Student: The target is TsaE, a tRNA threonylcarbamoyladenosine biosynthesis protein from a Rhodobiaceae bacterium: MHEITINSPNVQKTEKLGKILSKILKKNDLIALQGELGSGKTTLARSIILSSMGTKKGNMPIPSPTFNLVQLYDCKKIIIGHADLYRINNSEEIEALNLEEIIDNGVLIVEWAEKLSPIKETNILRIQFTNTNNGLDINILDVSGWSDRIIAISKYF

The starting design is a 68-residue minibinder: DEAERERWIAEVLAQFEAAARGPLTPEQREELLRFLRAFAGYPGRVDVRLERSPNGNVYRLRVRIEDD

Folding the sequences together gives this model.
């Protein structure tokens, strides 16, 4: 299975997806988040990160990264990087972020991942958010290395 | 303690400003303050460190929650 679509009528279902993802992350994973501003990318990223840290963090904000900064989170078993490419305008700025180093040593979550060139030898899950009349459609695509994990995700929805 | 949290925020900001190649814009500074204040309000201990990327081109914020 390489692709599923989940309808998320509320933030809680998007947060449920993040909790599920946090339990199945592997080193060398790239979670590529795509969609319009305010579509749920940061909500999902926050849920993945908070669930992976696993302590008393219900109200801790996970703000979007500032311009030219990447946030690293030391989670119990893994380091999770969080980058937001919204304000990035060219490939030189992206290269400067050194994102492949983060992926080689942990997991990377990227908002506005449409701006990335393909990264080789990486497990890539692409998540596309689309607003609909019934809430959010969350399209989950195995780009590489996620086919068995997409099957596992589908069992919760 | 409120005074201790504000001292911690000031110390982290000083690290950023010393490491930056120029002054932070008001918008960058306010965004960084919002980030630091969010973690300073967490009831457990949070370790926030500034580290340079291995290629030397950017800074990263590294966050660790210390268990009670």
């Amino acid at each position: 299975m390489h692709e599923i679509t989940i309808n998320s009528p509320n933030v809680q279902k998007t947060e449920k997806l993040g909790k599920i993802l946090s339990k199945i992350l592997k080193k060398n994973d790239l979670i590529a988040l795509q969609g319009e501003l305010g579509s749920g990318k940061t909500t999902l990223a926050r849920s993945i990160i908070l669930s992976s840290m696993g302590t008393k963090k219900g109200n801790m904000p996970i703000p979007s990264p500032t311009f030219n900064l990447v946030q690293l989170y030391d989670c119990k078993k893994i380091i999770i990087g969080h980058a937001d490419l919204y304000r990035i305008n060219n490939s030189e700025e992206i290269e400067a972020l050194n994102l492949e180093e983060i992926i080689d040593n942990g997991v990377l979550i990227v908002e506005w991942a449409e701006k990335l060139s393909p990264i080789k030898e990486t497990n890539i899950l692409r998540i596309q958010f689309t607003n609909t009349n019934n809430g959010l459609d969350i399209n989950i695509l195995d780009v590489s290395g996620w086919s068995d994990r997409i099957i596992a995700i589908s069992k919760y929805f | 303690d409120e005074a201790e949290r504000e001292r911690w925020i000031a110390e982290v900001l000083a690290q950023f400003e010393a490491a930056a190649r120029g002054p932070l814009t008001p918008e960058q500074r306010e965004e960084l303050l919002r980030f630091l204040r969010a973690f300073a309000g967490y009831p457990g201990r949070v370790d926030v460190r500034l580290e340079r990327s291995p290629n030397g081109n950017v800074y990263r914020l590294r966050v660790r929650i210390e268990d009670d």

How does it sit?

Tutor: All structures and binding changes here are computed, not measured. The binder's second strand pairs with the target's strand from Val70 to Asp74. Its second helix and the following loop cover the target loop from Lys56 to Thr66, while another binder loop meets target Ala96 to Glu101. Each variant is compared with the parent, the best design so far.

Student: Binder Tyr59, on the pairing strand, only grazes target Asn68, Leu69 and Val70. What does Y59F do?

Tutor: It is expected to enhance affinity and becomes the parent. Phe59 still just brushes target Leu69 and Val70, while binder Glu31, Ala38 and Tyr42 gain packing. Perhaps removing the hydroxyl lets the binder settle.

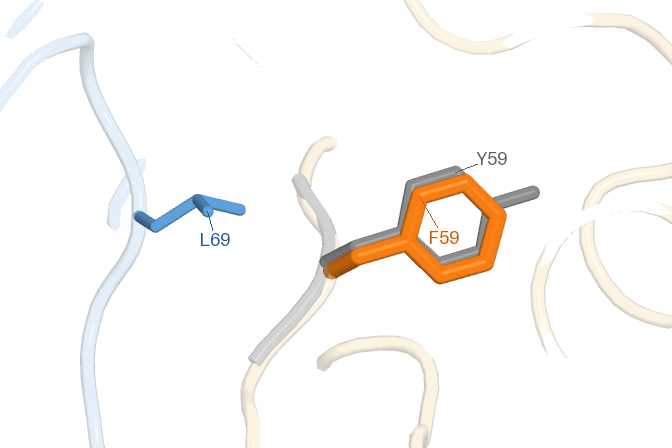
Y59F beside target Leu69, with the old side chain gray, the new one orange and target residues blue. Here and below, any dashes link polar atoms that lie close in one sampled model; only those that persist from model to model count as bonds in the text.

Student: And F35W/Y42Q/V58E/R60K? Binder Phe35 rests on target Pro63 and Gln71, Tyr42 on the loop around Lys57, and Val58 on Ala96 and Leu97. Binder Arg60 lies across target Val70, Leu72 and Ile102 and salt-bridges Glu101.

Tutor: This is predicted to be very harmful, and no reliable pose emerges. Burying glutamate against nonpolar residues could be costly, but no single mutation can be blamed.

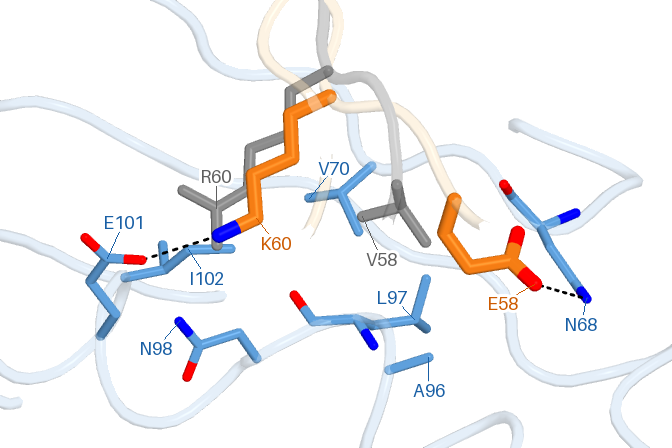
R60K and V58E near target Val70, Ala96, Leu97 and Glu101.

Student: Binder loop residue Asn55 hydrogen-bonds to the target's Ala96 backbone and to Asn98. What about N55D?

Tutor: Expect reduced affinity. Asp55 holds no lasting contact, probably because aspartate cannot donate a hydrogen bond to a backbone carbonyl as asparagine can.

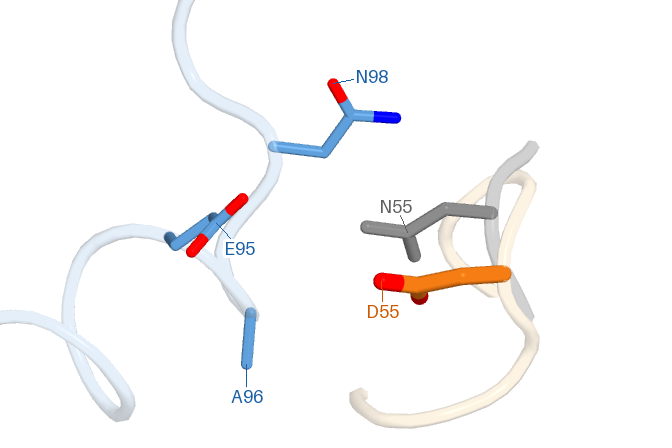
N55D with target Glu95, Ala96 and Asn98.

Student: In E27Q/G44F/S53V/N57S, binder Glu27, Gly44 and Ser53 start with only faint contacts, and Asn57 leans on target Ala96.

Tutor: The combination is predicted to be harmful. Phe44 reaches target Lys57 and Val53 meets Leu97 and Asn98, but Ser57 hardly touches Ala96, and binder Ala38 and Tyr42 lose packing. Those losses may outweigh the gains.

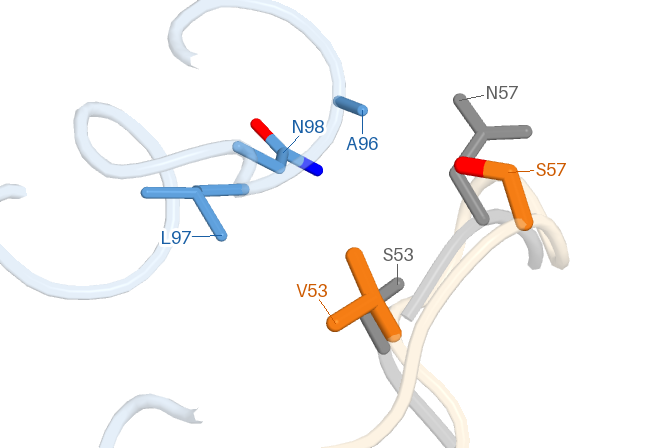
S53V and N57S beside target Ala96, Leu97 and Asn98.

Student: How about F35M/P43N/G44L/S53L? Besides Phe35, Gly44 and Ser53, it replaces binder Pro43, which sits against target Lys57.

Tutor: It is expected to reduce affinity. Met35 keeps the old contacts and adds target Leu69, Leu44 finds Met60, Leu53 finds Ala96, and Asn43 only skims Lys57. Binder Phe39 loses target Met60, so Leu44 may be displacing it.

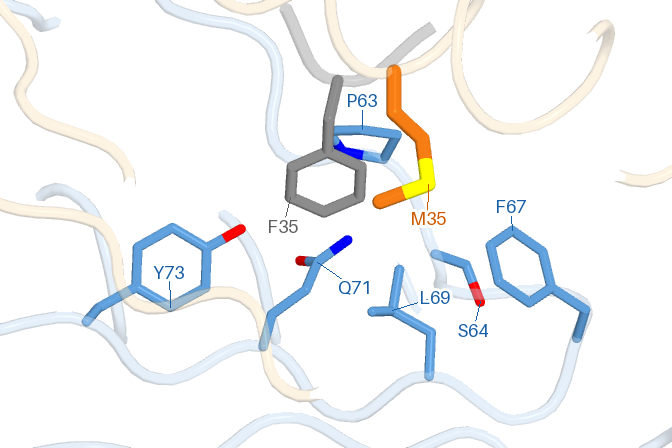
F35M among target Pro63, Leu69 and Gln71.

Student: Binder Arg64, on the pairing strand, lies against target Asp74. What does R64K do?

Tutor: It is predicted to be harmless, with no clear gain, so the parent stays. Lys64 keeps the contact, suggesting either long, positive side chain suits this acidic neighbor.

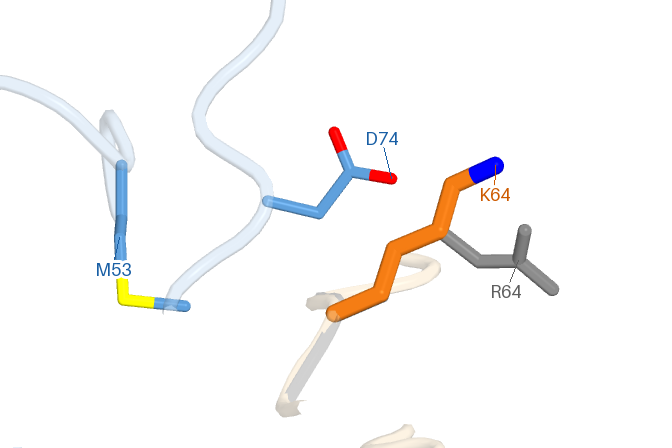
R64K with target Met53 and Asp74.

Student: Next is E31D/F35V/S53L/R60W. Binder Glu31 hydrogen-bonds to target Thr66 and touches Leu69; Phe35, Ser53 and Arg60 sit as before.

Tutor: These are predicted to be helpful together, and all carry forward. Asp31 rests on target Thr66, Val35 on Pro63 and Leu53 on Leu97. Trp60 gives up the salt bridge but covers target Val70, Leu72, Asn98, Glu101 and Ile102 and hydrogen-bonds to the Leu97 backbone. An indole plausibly suits this largely nonpolar patch, though its contribution is not isolated.

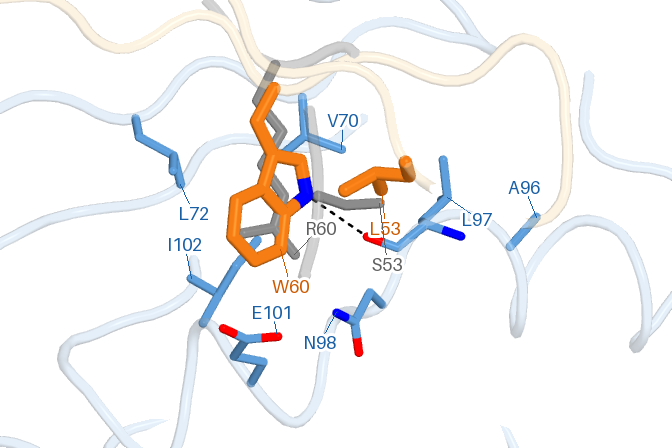
R60W and S53L with target Val70, Leu72, Leu97, Glu101 and Ile102.

Student: Binder Tyr42 now touches target Thr55, Lys57, Asn59 and Met60 and hydrogen-bonds to the Lys57 backbone. What happens with Y42N?

Tutor: Affinity is expected to fall sharply. Asn42 merely grazes target Met60 and Pro61, and binder Phe39 and Asp67 lose their hold on that loop. Asparagine seems too short to replace the ring.

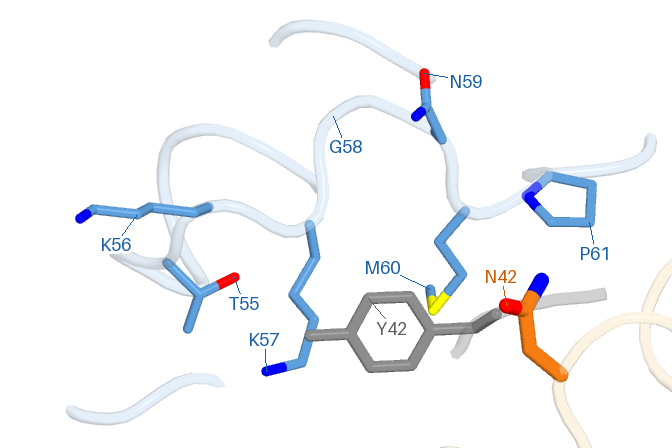
Y42N beside the target loop from Thr55 to Pro61.

Student: And Y42K, replacing the same tyrosine?

Tutor: That is also predicted to be very harmful, leaving no trustworthy pose. Lysine has length but no flat face, and target Lys56 and Lys57 may repel it.

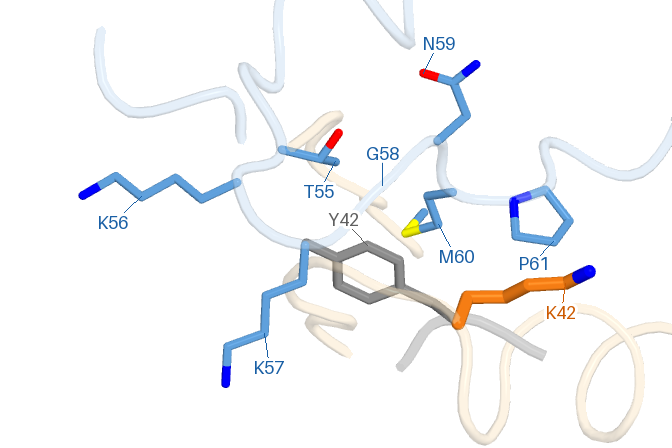
Y42K laid onto the earlier design's pose, near target Lys56, Lys57 and Met60.

Student: Binder Phe16, in the first helix, has no stable target contact in this parent. What about F16L?

Tutor: It is expected to enhance affinity and is kept. Leu16 also stays clear of the target, while binder Asp31 gains a hydrogen bond to target Thr66. Any benefit is probably indirect, perhaps through the binder's own packing.

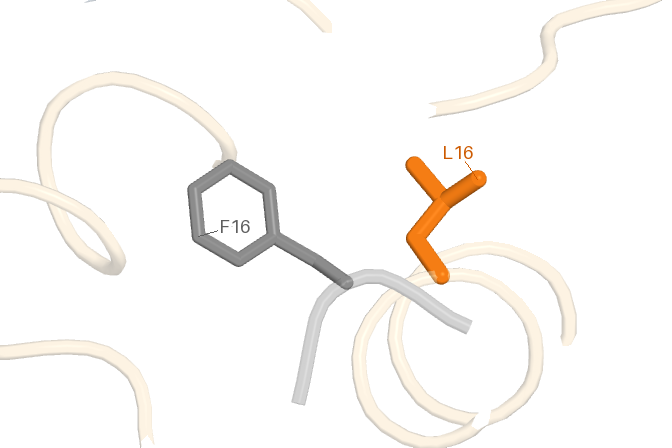
F16L, with no target residue close enough to draw.

Student: Near the binder's end, Asp67 touches target Lys56 and hydrogen-bonds to its backbone. What does D67E do?

Tutor: Predicted affinity is essentially unchanged, and Asp67 stays. Glu67 keeps the packing without the hydrogen bond, so that bond appears dispensable.

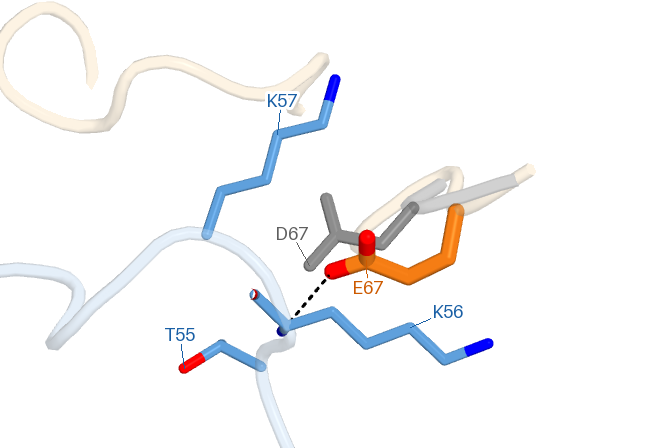
D67E beside target Thr55, Lys56 and Lys57.

Student: Binder Asp31 sits against target Thr66 and hydrogen-bonds to it. How does D31N fare?

Tutor: It is predicted to be strongly harmful. Asn31 still touches Thr66 but loses the bond. Since the shapes are so similar, the missing negative charge may matter.

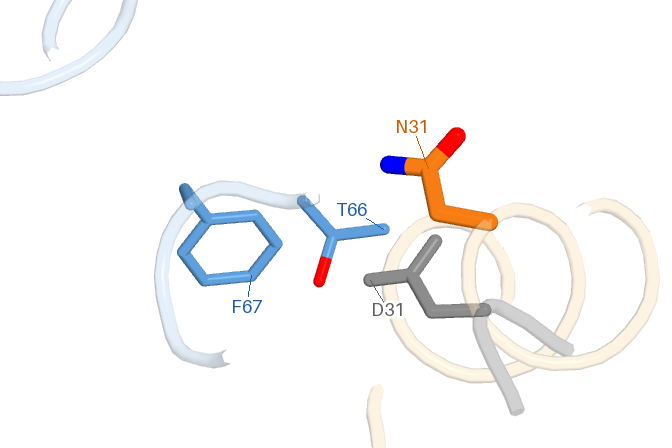
D31N with target Thr66 and Phe67.

Student: What about Y42N in this parent, where Tyr42 covers target Thr55, Lys57 and Met60?

Tutor: Again it is expected to reduce affinity greatly. Asn42 scarcely reaches Met60, the binder shifts, and its Asp31 leaves target Thr66. The tyrosine seems to steady the whole arrangement.

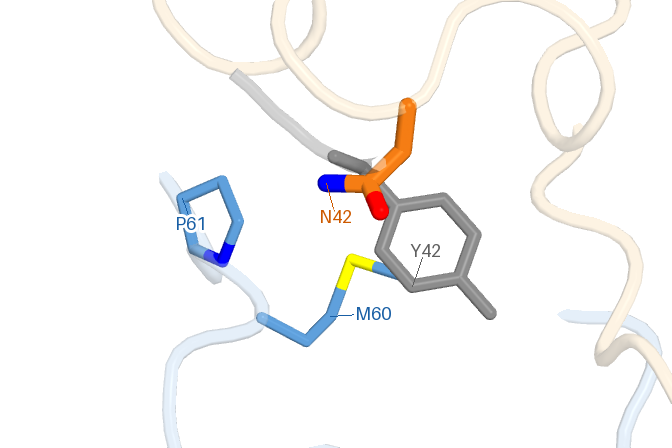
Y42N near target Met60 and Pro61, with the old binder laid onto the new pose.

Student: Binder Gly44, in the same loop, only brushes target Lys57. What does G44L do alone?

Tutor: It is predicted to be very harmful. Leu44 lands on target Met60, while binder Phe39 loses Met60 and Val35 loses Pro63. Bulk here may crowd neighbors or strain the loop, consistent with both earlier variants that replace this glycine.

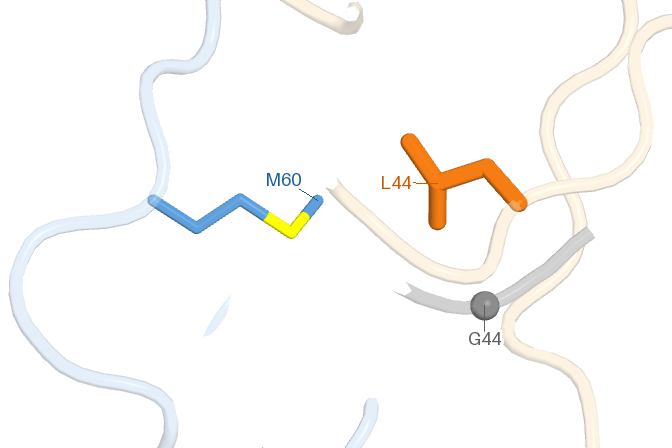
G44L beside target Met60, with the old binder laid onto the new pose.

Student: And R64H, where binder Arg64 still lies against target Asp74?

Tutor: A large drop in affinity is expected. His64 makes only glancing contact with Asp74, and binder Asp31 and Tyr42 lose hydrogen bonds. Shorter and mostly neutral, histidine probably lacks what arginine and lysine share.

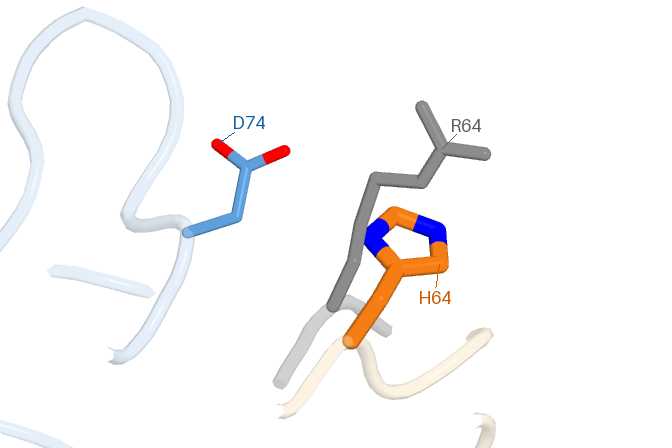
R64H beside target Asp74.

Student: Binder Phe59 pairs through its backbone with target Asn68 and Val70. What about F59W?

Tutor: It is predicted to be harmful. Trp59 keeps those backbone bonds, so the contacts don't explain it. With phenylalanine also ahead of tyrosine, this spot may prefer a smaller, wholly nonpolar ring.

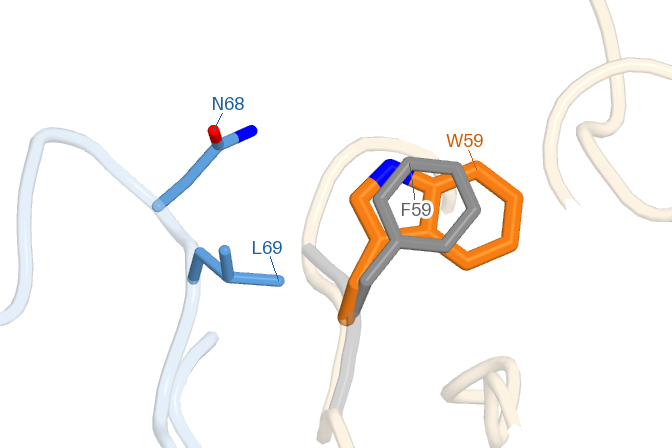
F59W near target Asn68 and Leu69.

Student: Binder Gln15, in the first helix, makes no consistent target contact. What does Q15K do?

Tutor: This one is expected to enhance affinity and joins the parent. Lys15 makes no lasting contact either. Binder Asp67 picks up target Lys57, but the reason for the gain is unclear.

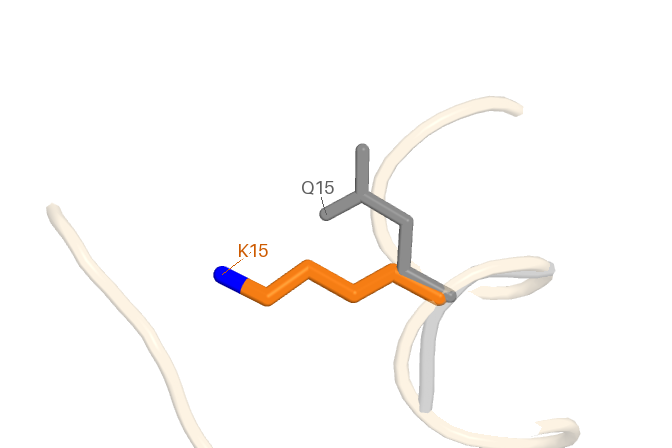
Q15K, with no target residue near enough to show.

Student: Binder Asp31 now touches target Thr66 without a hydrogen bond. What does D31N do here?

Tutor: It is still predicted to be very harmful, although Asn31 keeps that contact. A lost hydrogen bond therefore cannot be the whole explanation, and charge remains plausible.

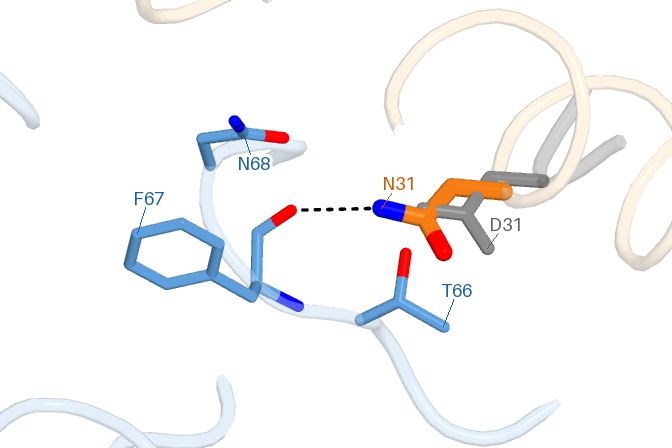
D31N with target Thr66, Phe67 and Asn68.

Student: And Y42N, now that Tyr42 spans target Thr55, Lys57, Gly58 and Met60 and bonds to the Lys56 and Lys57 backbone?

Tutor: Once more, affinity is expected to drop steeply. Asn42 has no stable contact, the pose moves, and binder Leu32, Arg34 and Val46 lose contacts. The other improvements apparently cannot compensate for the ring.

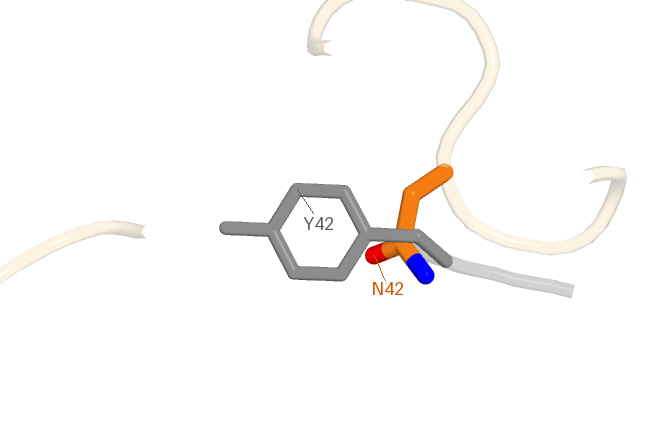
Y42N, with the old binder laid onto the new pose and no target residue close enough to draw.

Student: Which design comes out best overall?

Tutor: The one carrying Q15K/F16L/E31D/F35V/S53L/Y59F/R60W, which has a confidently modelled interface and is predicted to bind far better than the start: DEAERERWIAEVLAKLEAAARGPLTPEQREDLLRVLRAFAGYPGRVDVRLERLPNGNVFWLRVRIEDD

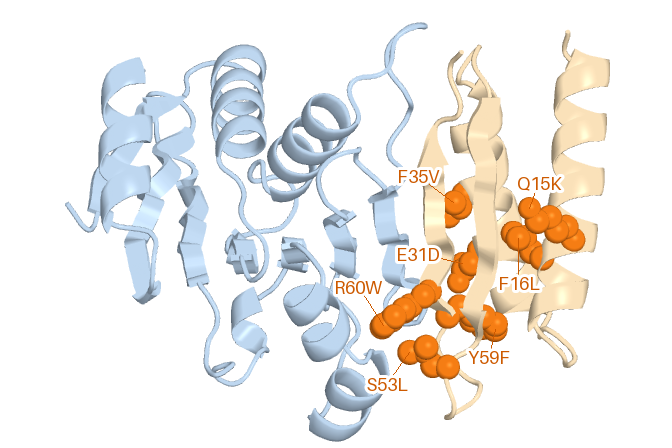
The final complex, with the target pale blue, the binder pale orange and side chains that differ from the start as orange spheres.

Student: So what does this target want from a binder?

Tutor: The predictions favor a strand, binder residues 59 to 63, whose backbone pairs with the target from Asn68 to Asp74. Along it they favor phenylalanine at 59 and arginine or lysine at 64, beside target Asp74. Binder Trp60, Leu53 and Val58 cover the patch around target Leu72 and Leu97, although Trp60 and Leu53 are supported only as part of a group.

On the target's long loop, they favor binder Tyr42 for its ring and hydrogen bonding, and Asp31 beside target Thr66. Nonpolar binder Val35, Phe39 and Ile65 cover target Pro63 and Met60, and binder position 67 accepts either acid. Away from the interface, Lys15 and Leu16 are preferred.

They disfavor asparagine or lysine at binder position 42, asparagine at 31, bulk at 44, aspartate at 55, tryptophan at 59 and histidine at 64.